# Interface review: a nanobody against PH0071

A lone tryptophan sat on a strand of UPF0215 protein PH0071 from Pyrococcus horikoshii, near a helix bearing mostly nonpolar side chains. Together they formed the site for this series of nanobody variants.

Target sequence: MIRKVKKEIRVIGFDDGTFKFKSRGDKVILVGVIMKGSSDVVGIVTRWITIDGLDVTDAIIDAINSSRFKDLRVVLLKGITYAGFNIVDVSRVFKETGLPVIVVVRKKPDIGAMESALRKHFDDYEVRIKLLRSAGKLVELIPGKLYYQAIGISYDKAAEVIQVTSRNSMVPEALRLAHMIASAVMCGESKKD

Starting nanobody: EVQLVESGGGLVQPGRSLTLSCAASGFTFSWLIQGWYRQAPGKQRELVAAILDGSIIYADSVKGRFTISRDNAKNSIYLQMNSLRPEDTALYYCARLYFRGNSVKTVWGQGTQVTVSS

Predicted complex (target, then binder):
């Protein structure tokens, strides 16, 4: 359990490089950026994940547990839906890495719309809906603009982690860079988020 | 200003090999991403291969046939293309990205044509 949030806390932030010109079953890059707080990139890890697959949770766990970075304190996620509806099992990430997980979103997710889309387009929608519900209570950090969920860390400490790891936007820098790098790898130019 | 110059393209028969090279001129940077992209007529530009922080990434369509490599002393990257197929026909671009402060800058080459035809 994290009792004090240091300004140089070691975090890893994940995002994917999903492109509109790819189809279900295609691969996209998952990028993890390891940082000290909001300032120093200390490493980058990558995995391939499947659009609309179920492999993102294993990819995150493997990227963390197989990496040389043994002093990580927190996993940061930009939402839980990756590469379409490849949905992170946040509880498994916490249990199998031993690291608290903080999920950050800029917009309150429309759970009803997501469940409707899952029922319409996925034979295994029951599994995926269960994963949507795994991330914990959604809490506002900046009213109308930033929301988060946390597992393995108190919501007060999670808010502190988000604040000390953010610099150039409302979201943690590790997430901002993961987005830019994942986009850049897939299309050769960065996408601002 | 940094310029990227690709070379090594050409017309080859299916099953043959080509090596593309991309030399950077100008100031030396610590490159975040160094990679090869390609665009066939009427298609979107797509990743072929990239080096990211020491990791190598290949598109599924070229994995096992193409090899990206880097020579830091010559400020160059290479793409070894083996077992070429007609669907590999495209304009091949090299690209390099680096951090500048809190942003990323992209440098593109002009492209080199690879045509695979009987």
């Amino acid at each position: 359990m994290i009792r004090k949030v240091k300004k140089e806390i070691r975090v890893i932030g994940f995002d994917d490089g999903t492109f509109k010109f790819k189809s279900r079953g295609d691969k996209v890059i998952l990028v993890g950026v390891i940082m000290k707080g909001s300032s120093d990139v200390v490493g980058i890890v990558t995995r391939w994940i499947t659009i609309d697959g179920l492999d993102v949770t294993d990819a995150i766990i493997d990227a963390i547990n197989s990496s040389r970075f043994k002093d990580l304190r927190v996993v940061l996620l930009k939402g839980i839906t990756y590469a379409g509806f490849n949905i992170v099992d946040v509880s498994r990430v916490f249990k199998e890495t031993g690291l608290p997980v903080i999920v950050v979103v800029r917009k309150k997710p429309d759970i009803g719309a997501m469940e409707s889309a899952l029922r319409k387009h996925f034979d295994d929608y029951e599994v995926r809906i269960k994963l949507l519900r795994s991330a914990g209570k959604l809490v506002e950090l900046i009213p109308g603009k930033l929301y988060y969920q946390a597992i393995g860390i108190s919501y007060d400490k999670a808010a502190e982690v988000i604040q000390v790891t953010s610099r150039n936007s409302m979201v943690p820098e590790a997430l901002r860079l993961a987005h830019m790098i994942a986009s850049a790898v897939m299309c050769g130019e960065s996408k601002k988020d | 200003e940094v310029q990227l110059v690709e070379s090594g393209g050409g017309l080859v028969q299916p099953g043959r090999s080509l090596t593309l090279s991309c030399a950077a001129s100008g100031f030396t940077f610590s490159w975040l991403i160094q990679g090869w992209y390609r665009q066939a007529p009427g298609k979107q530009r797509e990743l072929v291969a990239a080096i990211l922080d020491g990791s190598i990434i290949y598109a599924d369509s070229v994995k096992g046939r193409f090899t990206i490599s880097r020579d830091n002393a010559k400020n160059s990257i290479y793409l070894q293309m083996n077992s070429l197929r007609p669907e590999d026909t495209a304009l091949y671009y090299c690209a390099r990205l680096y951090f500048r402060g809190n942003s990323v800058k992209t440098v593109w080459g002009q492209g080199t044509q690879v045509t695979v035809s009987s």

Nothing was measured in a laboratory, and every structure and outcome came from computation. Each round was built on and compared with the baseline, the best design up to that point. Residues are numbered sequentially along each chain, not by an antibody scheme.

## CDR3 and the framework face

Round 1 put leucine in place of Asn102 on the binder, and predicted binding went up slightly against the starting baseline. Both versions of this CDR3 residue rested against target Asn168 and made a backbone hydrogen bond to target Arg176, a bond that needs no polar side chain. Farther off, binder Tyr58 gained a backbone hydrogen bond to target Trp48, but the local contacts did not explain the improvement. Leu102 was carried forward.

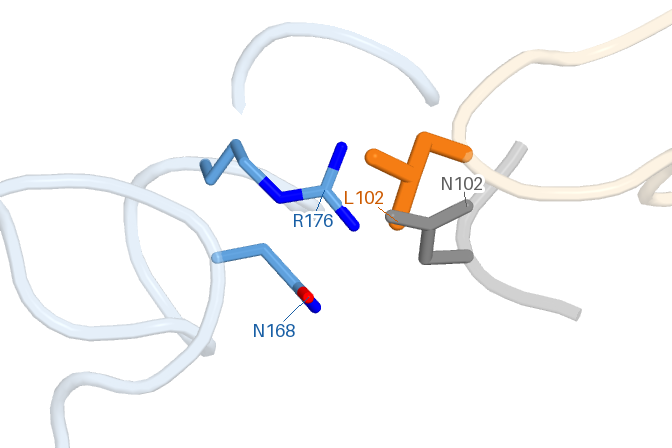
Leucine (orange) in place of binder Asn102 (gray), with target Asn168 and Arg176 in blue. Dashes in these pictures mark polar contacts in a single prediction; the description keeps to bonds found in a majority of the models.

In round 2, tyrosine in place of the baseline's framework Leu47 shifted modelled binding unfavorably, by a wide margin. Leucine had lain against target Trp48, and tyrosine kept that contact while also reaching target Met186. However, binder Ile57 and Tyr58 both lost their hold on Trp48, which suggested that the larger ring disturbed the fit around the tryptophan. Leu47 stayed.

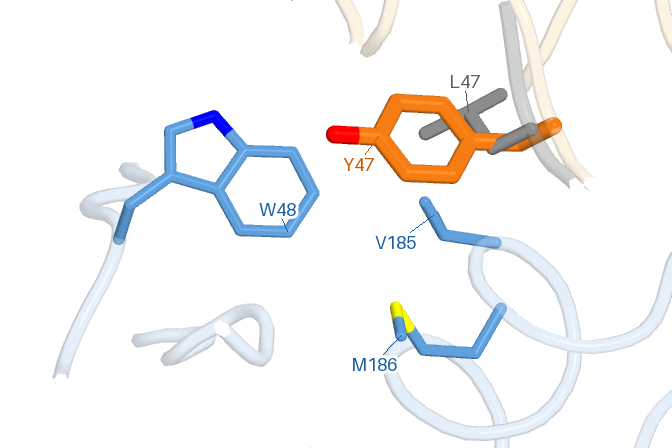
Tyrosine in place of binder Leu47, with target Trp48, Val185 and Met186.

For the round 3 variant, with alanine in place of binder Thr106, computed affinity held about steady. This CDR3 threonine had touched target Gly188 and hydrogen-bonded to its backbone, whereas alanine, lacking a hydroxyl, only grazed it. Binder Trp108 picked up a bond to the same residue's backbone, possibly offsetting the loss. The baseline was unchanged.

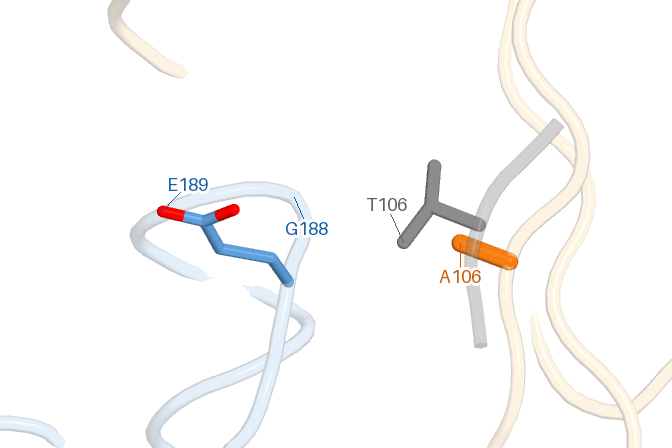
Alanine in place of binder Thr106, beside target Gly188 and Glu189.

Once round 4 introduced leucine in place of Arg45 and tyrosine in place of Phe99, the nanobody became a weaker predicted binder. Its framework position 45 made only glancing contact either way. In CDR3, tyrosine kept phenylalanine's contact with target Leu177 and added hydrogen bonds to target Arg167 and Glu173. Yet the pose moved, binder Ile33 and Tyr37 lost interactions with target Val185, and binder Leu47 left target Trp48. The new bonds may not have repaid those losses, though neither mutation could be blamed alone. Both were dropped.

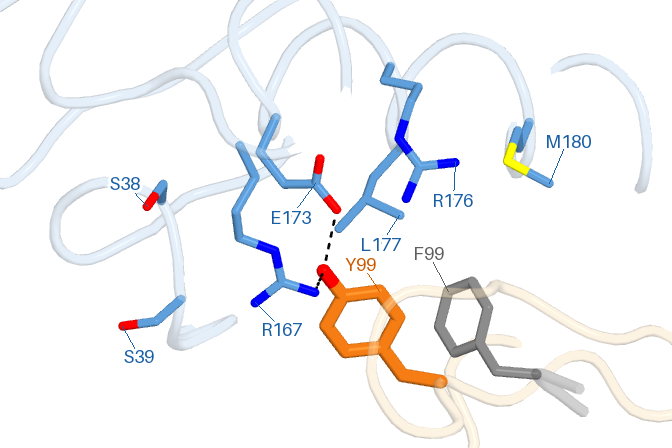
Tyrosine in place of binder Phe99, among target residues including Arg167, Glu173 and Leu177.

## CDR2 and the target strand

Relative to the baseline, the round 5 nanobody, with glycine in place of Asp53, was expected to bind far worse. The aspartate had leaned on target Ile44 and hydrogen-bonded to its backbone. With glycine, the binder could not be placed reliably, so there were no new contacts to interpret. Losing the side chain and making CDR2 more flexible were both plausible causes. Asp53 was retained.

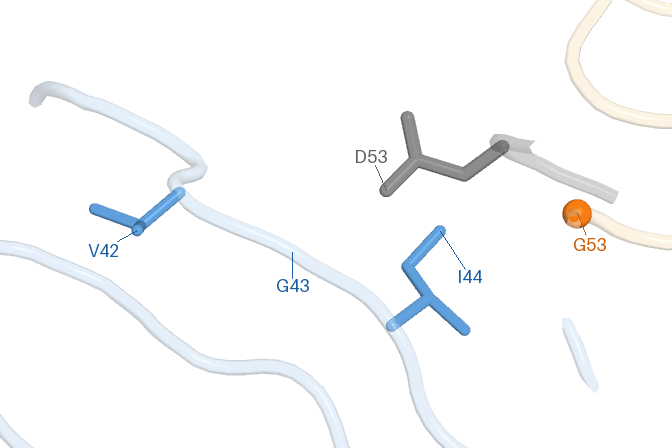
Glycine in place of binder Asp53, with target Val42, Gly43 and Ile44.

Round 6 set tyrosine in place of Ile57 on the binder, and predicted binding rose far above the baseline. Isoleucine had touched target Ile29 and Trp48, while tyrosine settled against Trp48 in a shifted pose. Binder Leu52 moved from target Ile44 and Ile181 onto Trp48, binder Leu32 reached Ile44, and binder Phe99 reached target Val41. An aromatic ring offers a broad surface to a tryptophan, which may have favored this arrangement even though binder Asp53 lost its bond to the Ile44 backbone. Tyr57 joined the baseline.

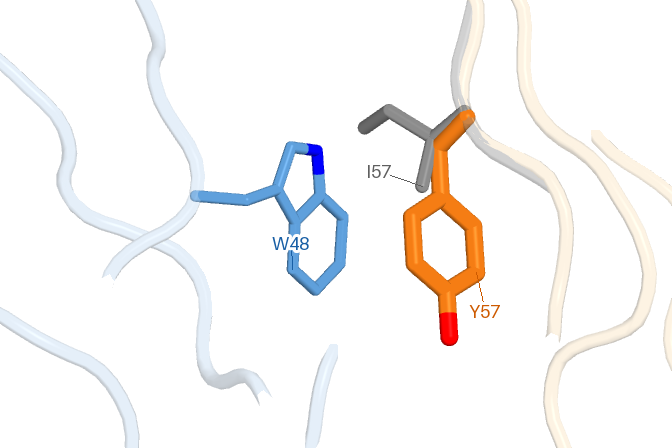
Tyrosine in place of binder Ile57 beside target Trp48, with the old binder laid onto the new pose.

## The loops across the strand and helix

Round 7 combined tyrosine in place of Phe29, threonine in place of Ser55 and valine in place of Leu97 in the baseline, and left modelled binding about where it was. Binder position 29 had no lasting target contact, and position 55 only brushed target Thr46, before and after. Valine preserved leucine's contact with target Ala184. These conservative mutations apparently changed little that the target could sense, and none was kept.

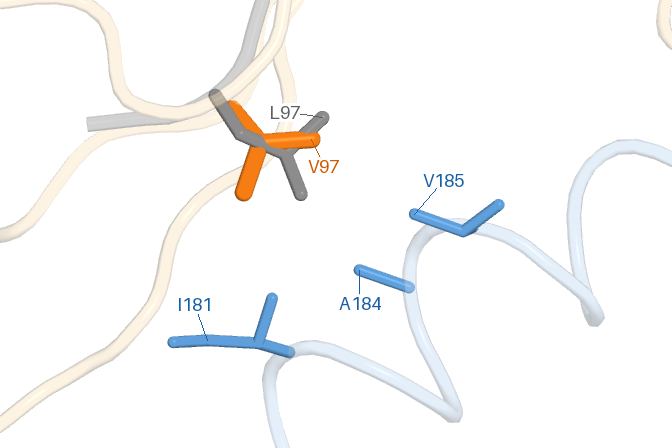
Valine in place of binder Leu97, with target Ile181, Ala184 and Val185.

For the round 8 variant, with isoleucine in place of binder Leu32, predicted affinity was essentially unchanged. Both isomers let CDR1 bridge target Ile44 on the strand and Ile181 on the helix. That patch seemed indifferent to where the nonpolar side chain branched, and Leu32 remained.

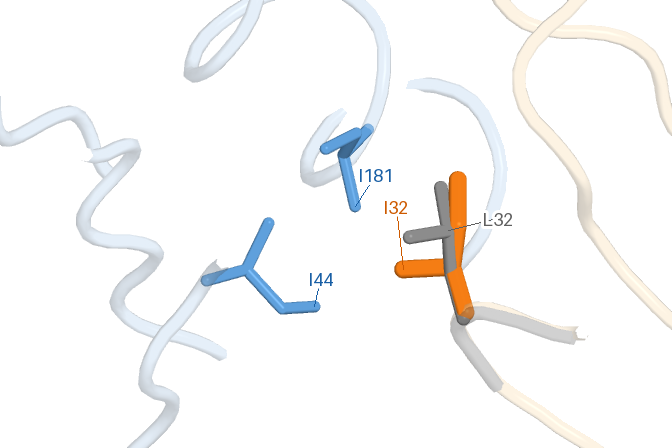
Isoleucine in place of binder Leu32, with target Ile44 and Ile181.

With glycine in place of Asp53 and leucine in place of Phe99 in round 9, the nanobody became a much weaker binder in the prediction. Aspartate had been lying against target Ile44 and Val45, and glycine held no stable contact. Phenylalanine had spanned target Val41, Ile44, Leu177 and Ile181, of which leucine kept only Val41. Binder Leu32 also came away from Ile44 and Ile181. Round 5 made glycine the likelier cause, although this pair did not separate the two. Neither mutation was adopted.

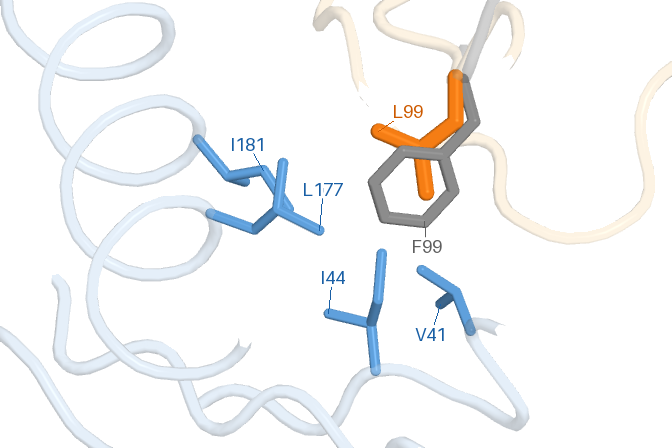
Leucine in place of binder Phe99, with target Val41, Ile44, Leu177 and Ile181.

Compared with the baseline, the round 10 design, with glutamine in place of binder Leu102, was expected to bind about the same. Glutamine retained the contact with target Arg167 and the backbone bond to target Arg176, and added a hydrogen bond to target Asn168. Such a bond can merely replace one made with water, which may be why it brought no clear benefit. Leu102 stayed.

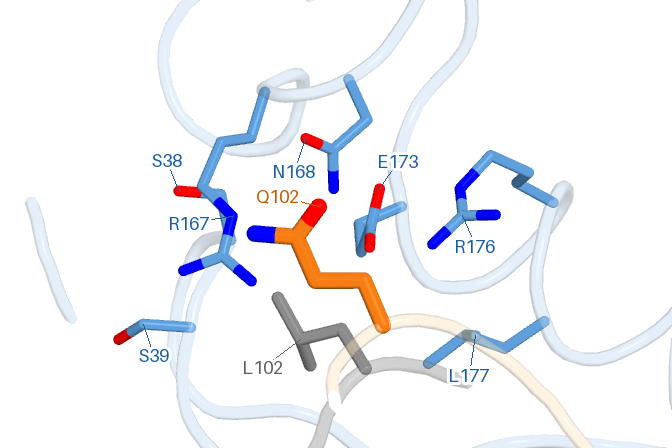
Glutamine in place of binder Leu102, near target residues including Arg167, Asn168 and Arg176.

Round 11 gave the binder serine in place of Leu52, alanine in place of Leu97 and leucine in place of Phe99, and computed binding edged up from the baseline. Ser52 traded nonpolar contact with target Thr46 and Trp48 for a hydrogen bond to Thr46, and binder Ser55 also bonded to that threonine. In CDR3, Ala97 lost target Ala184, and Leu99 again touched only target Val41. A better polar match at Thr46 may have outweighed the lost packing, but no single mutation could be credited. All three were carried forward.

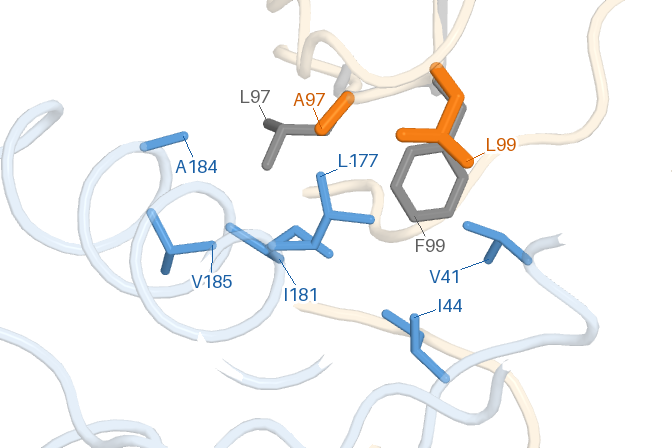
Leucine in place of binder Phe99 and alanine in place of binder Leu97, with target residues including Val41, Ile181 and Ala184.

In round 12, leucine in place of Ala97 and alanine in place of Thr106, added to the baseline, shifted predicted binding slightly for the better. The restored leucine regained target Ala184, and binder Ile33 picked up target Ile44. Ala106 gave up only a faint touch on Ala184. Since that mutation alone had been neutral in round 3, refilling the space at position 97 was the likelier explanation, though the background had changed. Both were kept.

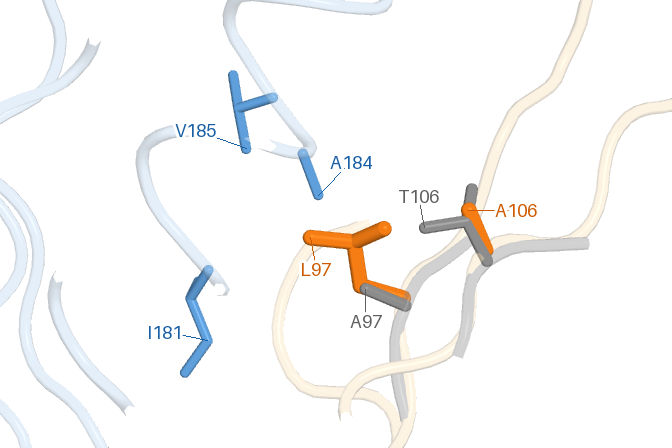
Leucine in place of binder Ala97 and alanine in place of binder Thr106, with target Ile181, Ala184 and Val185.

## The framework edge and the CDR3 patch

For the round 13 nanobody, with leucine in place of Arg45, arginine in place of Glu46 and isoleucine in place of Val104, modelled affinity stayed roughly level. Leu45 touched target Gly188 but lacked arginine's hydrogen bond to its backbone. Arg46 bonded to the backbone of target Phe21, whereas glutamate had only skimmed target Glu189. Ile104 kept target Ile181 and exchanged Met180 for Leu177. Gains and losses may have cancelled, and the baseline stood.

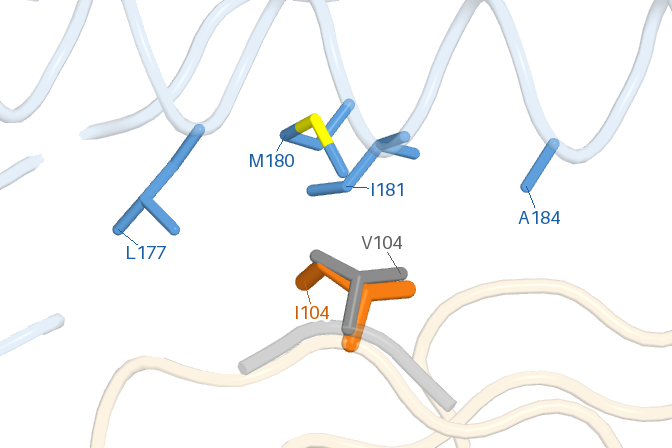
Isoleucine in place of binder Val104, with target Leu177, Met180, Ile181 and Ala184.

After round 14 introduced lysine in place of Glu46 and tryptophan in place of Leu99, the binder was predicted to be neither tighter nor weaker. Lysine, like glutamate, scarcely met target Glu189. Tryptophan extended beyond target Val41 to Ile44, Leu177 and Ile181, while binder Val104 lost target Met180. The wider coverage brought no evident net advantage in this pairing, and neither mutation was retained.

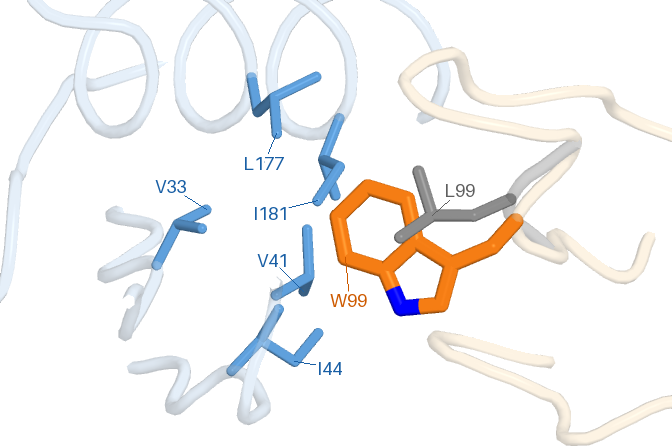
Tryptophan in place of binder Leu99, with target Val33, Val41, Ile44, Leu177 and Ile181.

## The whole interface

The best design came from round 12 and was predicted to bind far better than the start, with a confidently modelled interface. It differed from the starting nanobody by Ser52, Tyr57, Leu99, Leu102 and Ala106.

Final nanobody: EVQLVESGGGLVQPGRSLTLSCAASGFTFSWLIQGWYRQAPGKQRELVAAISDGSIYYADSVKGRFTISRDNAKNSIYLQMNSLRPEDTALYYCARLYLRGLSVKAVWGQGTQVTVSS

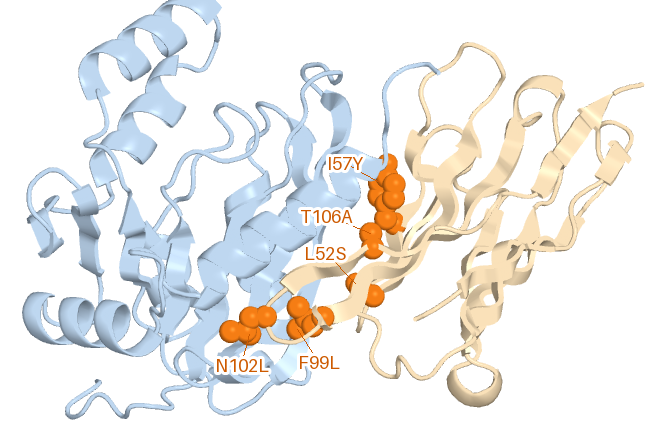
The final complex, with the target pale blue, the binder pale orange and the side chains that differ from the start as orange spheres.

The predictions most clearly favored an aromatic side chain, tyrosine, at binder position 57 against target Trp48, with leucine at binder position 47 sharing that tryptophan. The other CDR2 contacts in the preferred design were polar: Ser52 and Ser55 hydrogen-bonded to target Thr46, and Asp53 formed a salt bridge with target Arg68.

Nonpolar binder residues covered the hydrophobic surface, with Leu32 and Ile33 linking target Ile44 to the helix, Leu97 on target Ala184, and Val104 on target Met180 and Ile181. Similar aliphatic residues appeared acceptable at binder positions 32, 97 and 104, and position 99 accommodated nonpolar side chains of several sizes. At the edges, binder Tyr37 and Arg45 bonded to the target backbone, while position 102 held target Arg176 through its own backbone with every side chain tried.

The predictions argued strongly against glycine at binder position 53 and tyrosine at 47, and also against tyrosine at 99 paired with leucine at 45. Extra hydrogen bonds or bulk did not reliably raise predicted binding, and they appeared a poor trade wherever packing around target Trp48 suffered for them.